Researcher: What surface does this nanobody cover? The target is a GNAT family acetyltransferase from Weissella soli.

Target sequence: MELRSWQPANETIFIQLLSEESINTALQVTGNLHTLFTHYLATPSVAIRVDNTIVGGIFLDEDIDSQRLETTHVISYFLHPDWRHQGIMTVALLALLQTYHQTTITAEVDGNNAASIALLKRLAFTEVTQFTNIFGQTIRLFTKEIV

Starting nanobody: QVQLVESGGGLVQAGGSLRLSCAVSGRTDRVKSMGWFRQAPGKEREFVAGIIFILETSYVADSAKGRFTISRDNAKNSVYLQMDSLKPEDTALYYCAADRRLRLHIVIDEEEYNYWGQGTQVTVSS

In silico complex, binder last:
């Protein structure tokens, strides 16, 4: 398993993964996936690769609060269903989190995604709030402070 | 550092139209999505419509679906709410709000929006 930066040639697999029913339901992504891909090409976001196959990814965004002079790093992550429950996302997130220090990481998870919630708790994230999306679904927000 | 100013409210007869504008100034690069909310007298503020800039996706609440349209003019740093077929039930103070966080889908909870305008009044007479 490798973490690799997204490359321009990866757009087709990026769109295929985000269009997969279980991934799309978990991330709740709608709209122009080309402009989304172009955005993540310019960030430290990563593809998860197993045996030269891209099987998932971790998106990294920044939430910049200029009034408090704070930056929080926001993660979203996904894995093709055929590759779940093998510890792949646990290893991928641990490797990514090791690259941060003196910051806050947040993650948004569908409240019905028990596997993802359990993973975040195992990685010492704590839930801080929840909110509602346009489908009436509860989204739970987790944070981890990195020293 | 982000300022939002609504305009375009007023008095209109039922069945009429209005176009609300929200001008965004300051650190406009910090704004990732925008929404319109409204508050009728004696009611809680409620979501009306939202747009996520990078995804070019929008959503209109069920109470206004088919009648209202949200759009963006990137060149003028403005977001619009076109309101057609207005009803007396649409009478409210309308607010624009901005979210500095990139979301993969539109959020309806007002607590998730970081910046707010002062509101513009829309009154629909029967």
């Amino acid at each position: 398993m490798e973490l690799r930066s997204w490359q321009p040639a990866n757009e087709t697999i990026f769109i295929q993964l985000l269009s997969e029913e279980s991934i799309n339901t978990a991330l709740q992504v709608t709209g122009n996936l080309h402009t989304l891909f172009t955005h993540y090409l310019a960030t430290p976001s990563v593809a998860i690769r197993v045996d030269n196959t891209i099987v998932g990814g971790i998106f990294l965004d920044e939430d910049i609060d200029s009034q408090r002079l704070e930056t929080t790093h926001v993660i979203s992550y996904f894995l093709h269903p055929d590759w779940r429950h093998q510890g792949i996302m646990t290893v991928a997130l641990l490797a990514l989190l090791q690259t941060y220090h003196q910051t806050t990481i947040t993650a948004e998870v569908d409240g019905n995604n028990a596997a993802s919630i359990a993973l975040l708790k195992r990685l010492a994230f704590t839930e801080v709030t929840q909110f509602t999306n346009i489908f009436g679904q509860t989204i739970r927000l987790f944070t981890k402070e990195i020293v | 550092q982000v300022q939002l100013v609504e305009s375009g409210g007023g008095l209109v007869q039922a069945g009429g139209s209005l176009r609300l504008s929200c001008a965004v100034s300051g650190r406009t690069d910090r704004v990732k999505s925008m929404g319109w909310f409204r508050q009728a007298p004696g009611k809680e503020r409620e979501f009306v419509a939202g747009i996520i800039f990078i995804l070019e996706t929008s959503y209109v609440a069920d109470s206004a679906k088919g009648r209202f349209t949200i759009s963006r003019d990137n060149a003028k740093n403005s977001v619009y709410l076109q309101m057609d077929s207005l009803k007396p039930e649409d009478t409210a103070l309308y607010y624009c709000a901005a979210d500095r966080r990139l979301r993969l889908h539109i959020v309806i909870d007002e607590e998730e929006y970081n910046y707010w305008g002062q509101g513009t009044q829309v009154t629909v007479s029967s």

Modeller: It covers a helix and adjoining loop around target L27 to H39, an acidic stretch from D61 to D65, and a strand and loop from F131 to I134. Numbering is sequential along each chain, with no antibody scheme. All structures and outcomes here are computed predictions, not laboratory measurements.

Researcher: Binder R100, in CDR3, forms salt bridges with target D63 and D65. What does R100I do?

Modeller: Predicted affinity falls sharply, and the model finds no reliable pose. Isoleucine cannot pair with carboxylates, which probably costs the loop an anchor.

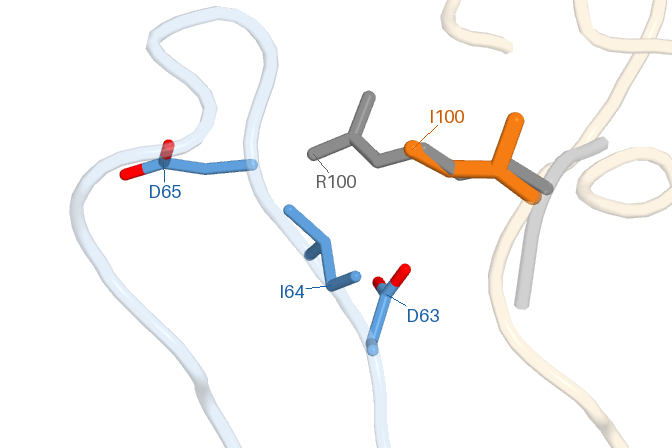
R100I beside target D63, I64 and D65, with the old side chain gray, the new one orange and target residues blue. Here and below, any dashes link polar atoms that lie close in one sampled model; the description keeps to bonds found in a majority of the models.

Researcher: And R100H/L104S? Besides that arginine, it replaces a CDR3 leucine nestled among target L27, V29, L36 and F59.

Modeller: This variant is far less likely to bind, by the model, and its placement is uncertain. Histidine is mostly uncharged and serine is small and polar, so either substitution could be responsible.

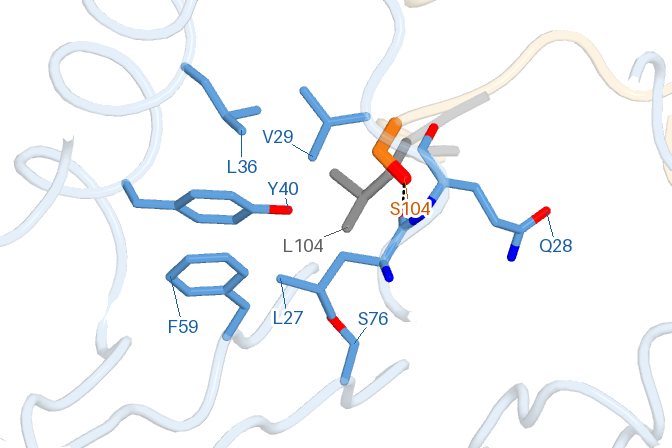
L104S among target L27, V29, L36, Y40 and F59.

Researcher: In CDR2, L55 rests against target G31 and L36, with a backbone hydrogen bond to N32. What about L55S?

Modeller: It is predicted to be deleterious. The backbone bond survives, but the nonpolar contacts go and neighbouring hydrogen bonds rearrange. Serine seems too small to cover this patch.

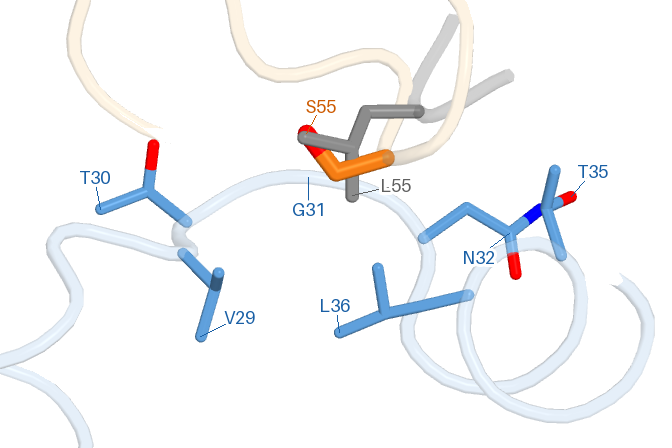
L55S near target G31, N32 and L36.

Researcher: Binder I108, in CDR3, lies along target T132, N133 and I134, pairing backbones with T132. How does I108S fare?

Modeller: It is predicted to bind more weakly. Serine bonds to the T132 backbone and still touches I134, but covers less of the strand, and binder D109 loses T132. Nonpolar bulk probably steadies this pairing.

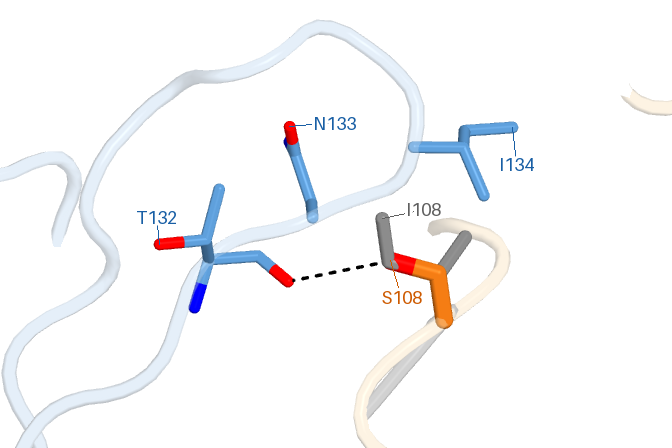
I108S alongside target T132, N133 and I134.

Researcher: Further along CDR3, E112 leans on target F131. What happens with E112Q?

Modeller: Predicted affinity rises, making this variant the incumbent. Glutamine keeps the F131 contact, while binder D109 loses its hold on T132, so the contacts do not explain the gain. A neutral amide may suit an aromatic neighbour on an acidic target better.

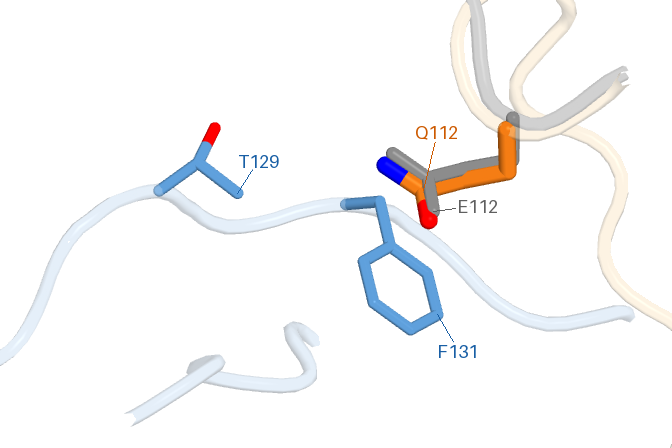
E112Q near target T129 and F131.

Researcher: In that incumbent, R30 of CDR1 touches target I64 and hydrogen-bonds to S66. What of R30T?

Modeller: The substitution is predicted to be neutral and is not kept. Threonine only grazes I64, suggesting that the arginine's contacts contribute little.

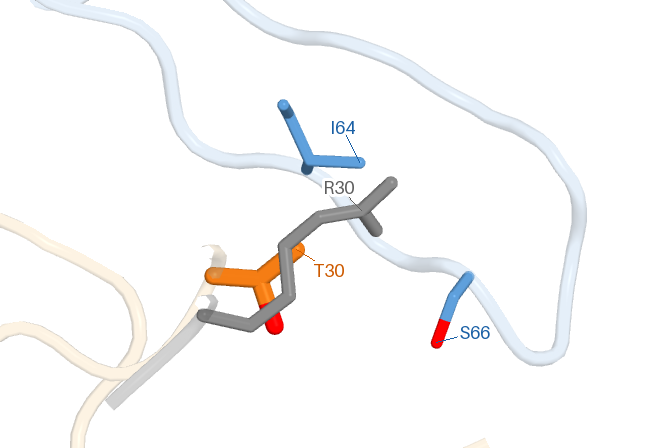
R30T near target I64 and S66.

Researcher: Binder R100 now bonds to the backbone of target I64, as well as pairing with D63 and D65. How about R100Q?

Modeller: The model makes it much less likely to bind. Glutamine merely brushes target E62, D63 and I64. Polarity without the charge and reach is apparently insufficient.

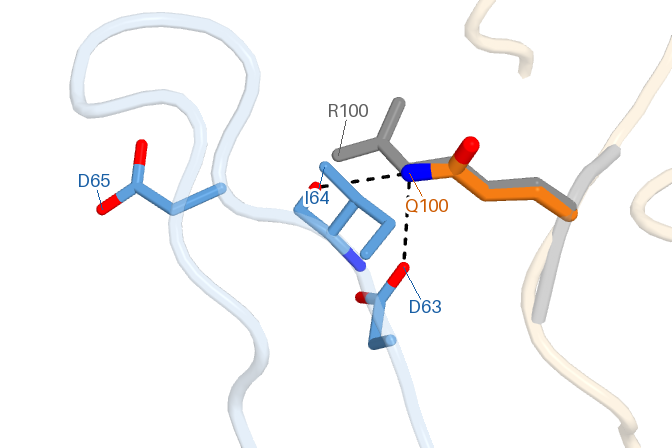
R100Q beside target D63, I64 and D65.

Researcher: Binder Y59, in CDR2, sits against target I134. What does Y59L give?

Modeller: Weaker predicted binding. Leucine still meets I134, and binder F47 joins it, so no lost contact accounts for this. A flat ring may simply cover the isoleucine better.

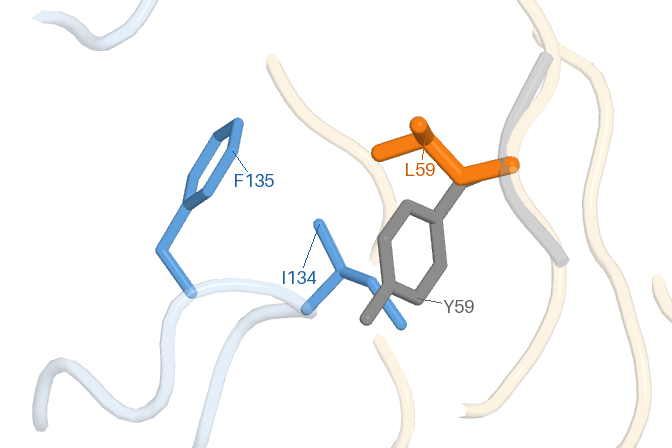
Y59L near target I134 and F135.

Researcher: Also in CDR2, I54 contacts T35, L36 and H39 on the target helix, with a backbone hydrogen bond to T35. And I54V?

Modeller: It is predicted to be beneficial and joins E112Q in the incumbent. Valine keeps the hydrogen bond and the L36 and H39 contacts, giving up only the packing against T35. The smaller branched side chain may fit the helix more comfortably.

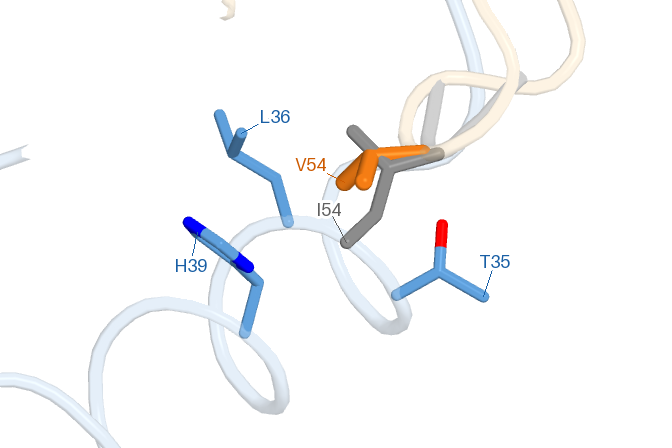
I54V against target T35, L36 and H39.

Researcher: R103, in CDR3, makes a salt bridge with target E108. What follows from R103V?

Modeller: Predicted affinity falls. Valine touches target D61 instead, binder R101 also loses its salt bridge to E108, and binder L102 leaves target H39 and Y40 for F131. The charge pairing probably holds this loop in position.

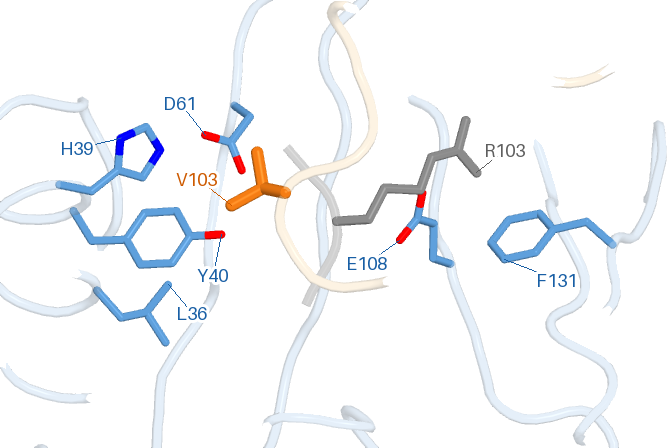
R103V with target H39, Y40, D61, E108 and F131.

Researcher: Binder R30 is touching target I64 at this stage. What about R30Y?

Modeller: Predicted affinity is essentially unchanged, so the incumbent stays. Tyrosine reaches target I64 and S66 without evident benefit, which suggests a tolerant position.

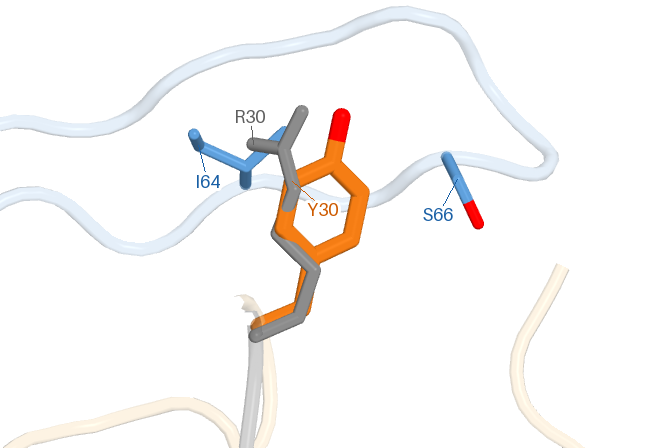
R30Y near target I64 and S66.

Researcher: R100E reverses the charge of the binder residue that bridges to target D63 and contacts I64 and D65. What is the result?

Modeller: It is predicted to be strongly deleterious. Glutamate hardly reaches D63, and elsewhere binder L55 loses target G31 and binder L104 loses target L36. Repulsion from the aspartates plausibly disturbs the wider interface.

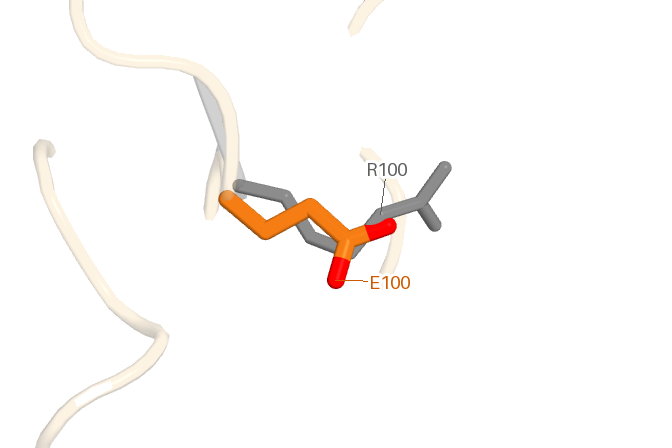
R100E with the old binder laid onto the new pose, where no target residue is close enough to be drawn.

Researcher: Binder L55 still covers target G31 and L36 and bonds to the N32 backbone. How does L55Y do?

Modeller: It is predicted to bind far more weakly. Tyrosine touches G31 and L36, but the backbone bond disappears, as do the hydrogen bonds from binder V54 to target T35 and binder E56 to target N32. The ring probably crowds CDR2 out of place.

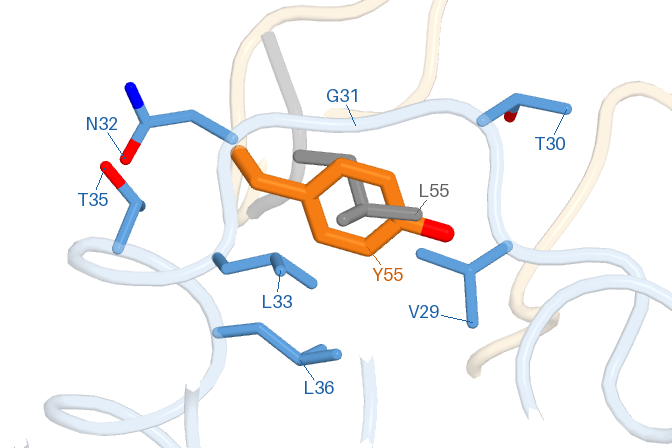
L55Y near target G31, N32, T35 and L36.

Researcher: And R100Y, replacing the arginine that holds target D63, I64 and D65?

Modeller: Predicted affinity drops, though less steeply than with the earlier replacements. Tyrosine contacts only I64, while binder R101 loses target D63 and binder I108 loses its backbone bond to target T132. The ring's packing may partly offset the missing charge.

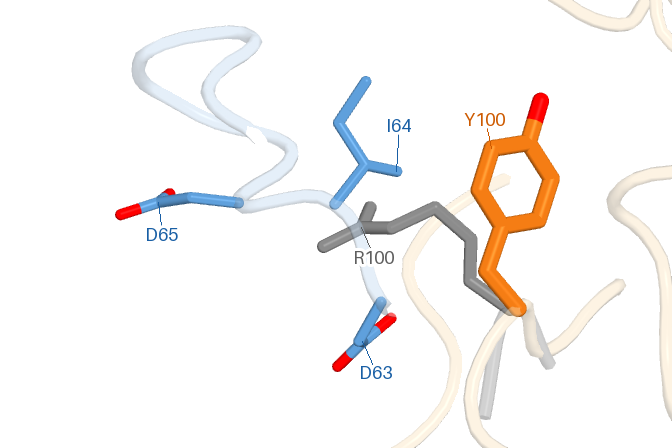
R100Y beside target D63, I64 and D65.

Researcher: Consider L104Y/H105S in CDR3. The leucine sits among target L27, V29, L36 and F59, and the histidine touches target Q28, N133 and I139.

Modeller: This variant is more likely to bind, by the model, and both substitutions enter the incumbent. Y104 keeps L27 and V29 and hydrogen-bonds to target Y40 and S76. S105 bonds to N133 and touches target F135. The ring may fill the pocket better, or serine may ease the loop's fit; the credit cannot be divided.

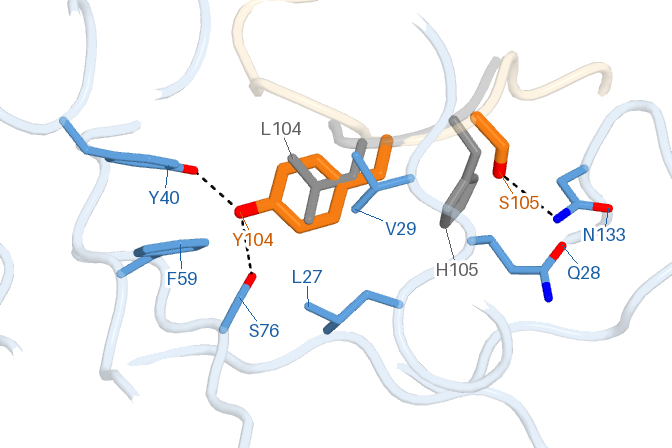
L104Y/H105S with target L27, Q28, V29, Y40, S76 and N133.

Researcher: Y59F/Y104F removes hydroxyls from the binder. Y59 touches target I134, and Y104 has those bonds to target Y40 and S76. What changes?

Modeller: The pair is predicted to be neutral and is not adopted. Binder F59 keeps I134. F104 loses the hydroxyl bonds but adds target L36 and F59, plus a backbone bond to target T30. The rings seem to matter more than their hydroxyls.

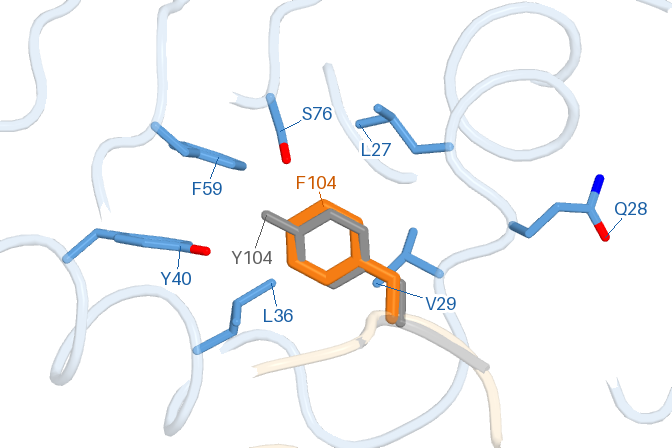
Y104F among target L27, V29, L36, Y40, F59 and S76.

Researcher: What about V54N/R100K? The valine lies on the target helix at T35, L36 and H39, and the arginine engages target D63 to D65.

Modeller: Weaker binding is predicted, and the pose shifts. N54 hydrogen-bonds to target H39 and D61, K100 scarcely meets D63, and binder R27 picks up target D65 and Q67. Lysine may be a poor stand-in for arginine, but the polar asparagine could equally be the cause.

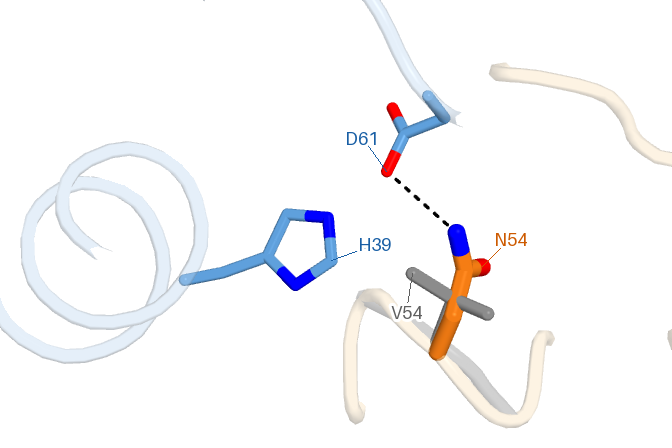
V54N near target H39 and D61, with the old binder laid onto the new pose.

Researcher: And Y104F/Y115P? Binder Y104 bonds to target Y40 and S76, while Y115, at the end of CDR3, only skims target I64.

Modeller: Predicted affinity holds about level, and the incumbent stands. F104 again adds target L36 and F59, P115 makes no lasting contact, and binder R101 loses a hydrogen bond to target T106. Extra nonpolar contact may compensate for the missing hydroxyl.

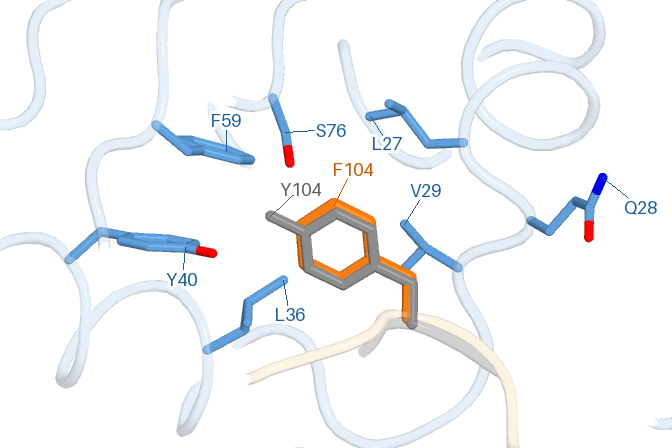
Y104F in the pocket of target L27, V29, L36, Y40, F59 and S76.

Researcher: Which design is best overall?

Modeller: The one carrying I54V/L104Y/H105S/E112Q. It is predicted to bind far more tightly than the start, with a confidently modelled interface.

Final nanobody: QVQLVESGGGLVQAGGSLRLSCAVSGRTDRVKSMGWFRQAPGKEREFVAGIIFVLETSYVADSAKGRFTISRDNAKNSVYLQMDSLKPEDTALYYCAADRRLRYSIVIDEEQYNYWGQGTQVTVSS

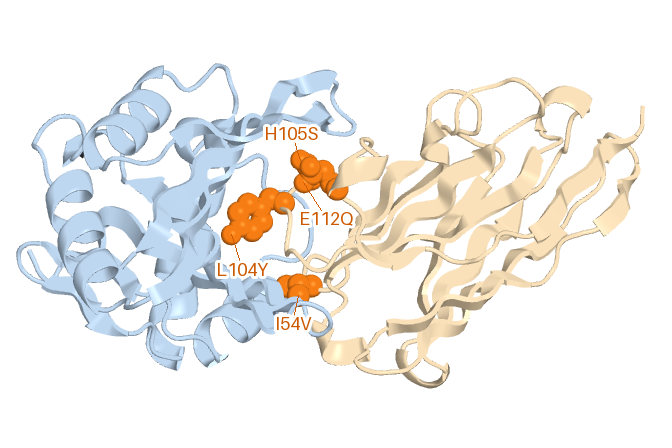
The whole final complex, with the target pale blue, the binder pale orange and side chains that differ from the start as orange spheres.

Researcher: So what does this target want from a binder?

Modeller: The predictions favor arginines facing its acidic residues: binder R100 at target D63 and D65, binder R103 at target E108, and binder R101 alongside. Every variant replacing R100 has lower predicted affinity.

They also favor fitted nonpolar side chains: valine at binder 54 and leucine at 55 against the target helix and loop, an aromatic ring at 59, and isoleucine at 108 along target T132 to I134. The pocket by target L27, V29 and Y40 takes tyrosine or phenylalanine at binder 104, seen with serine at 105. Glutamine is preferred to glutamate at binder 112, while position 30 is permissive.

By the model, a design should avoid losing or reversing the charge at binder 100, losing it at 103, shrinking 55 or 108 to serine, swapping the ring at 59 for leucine, or forcing tyrosine into 55.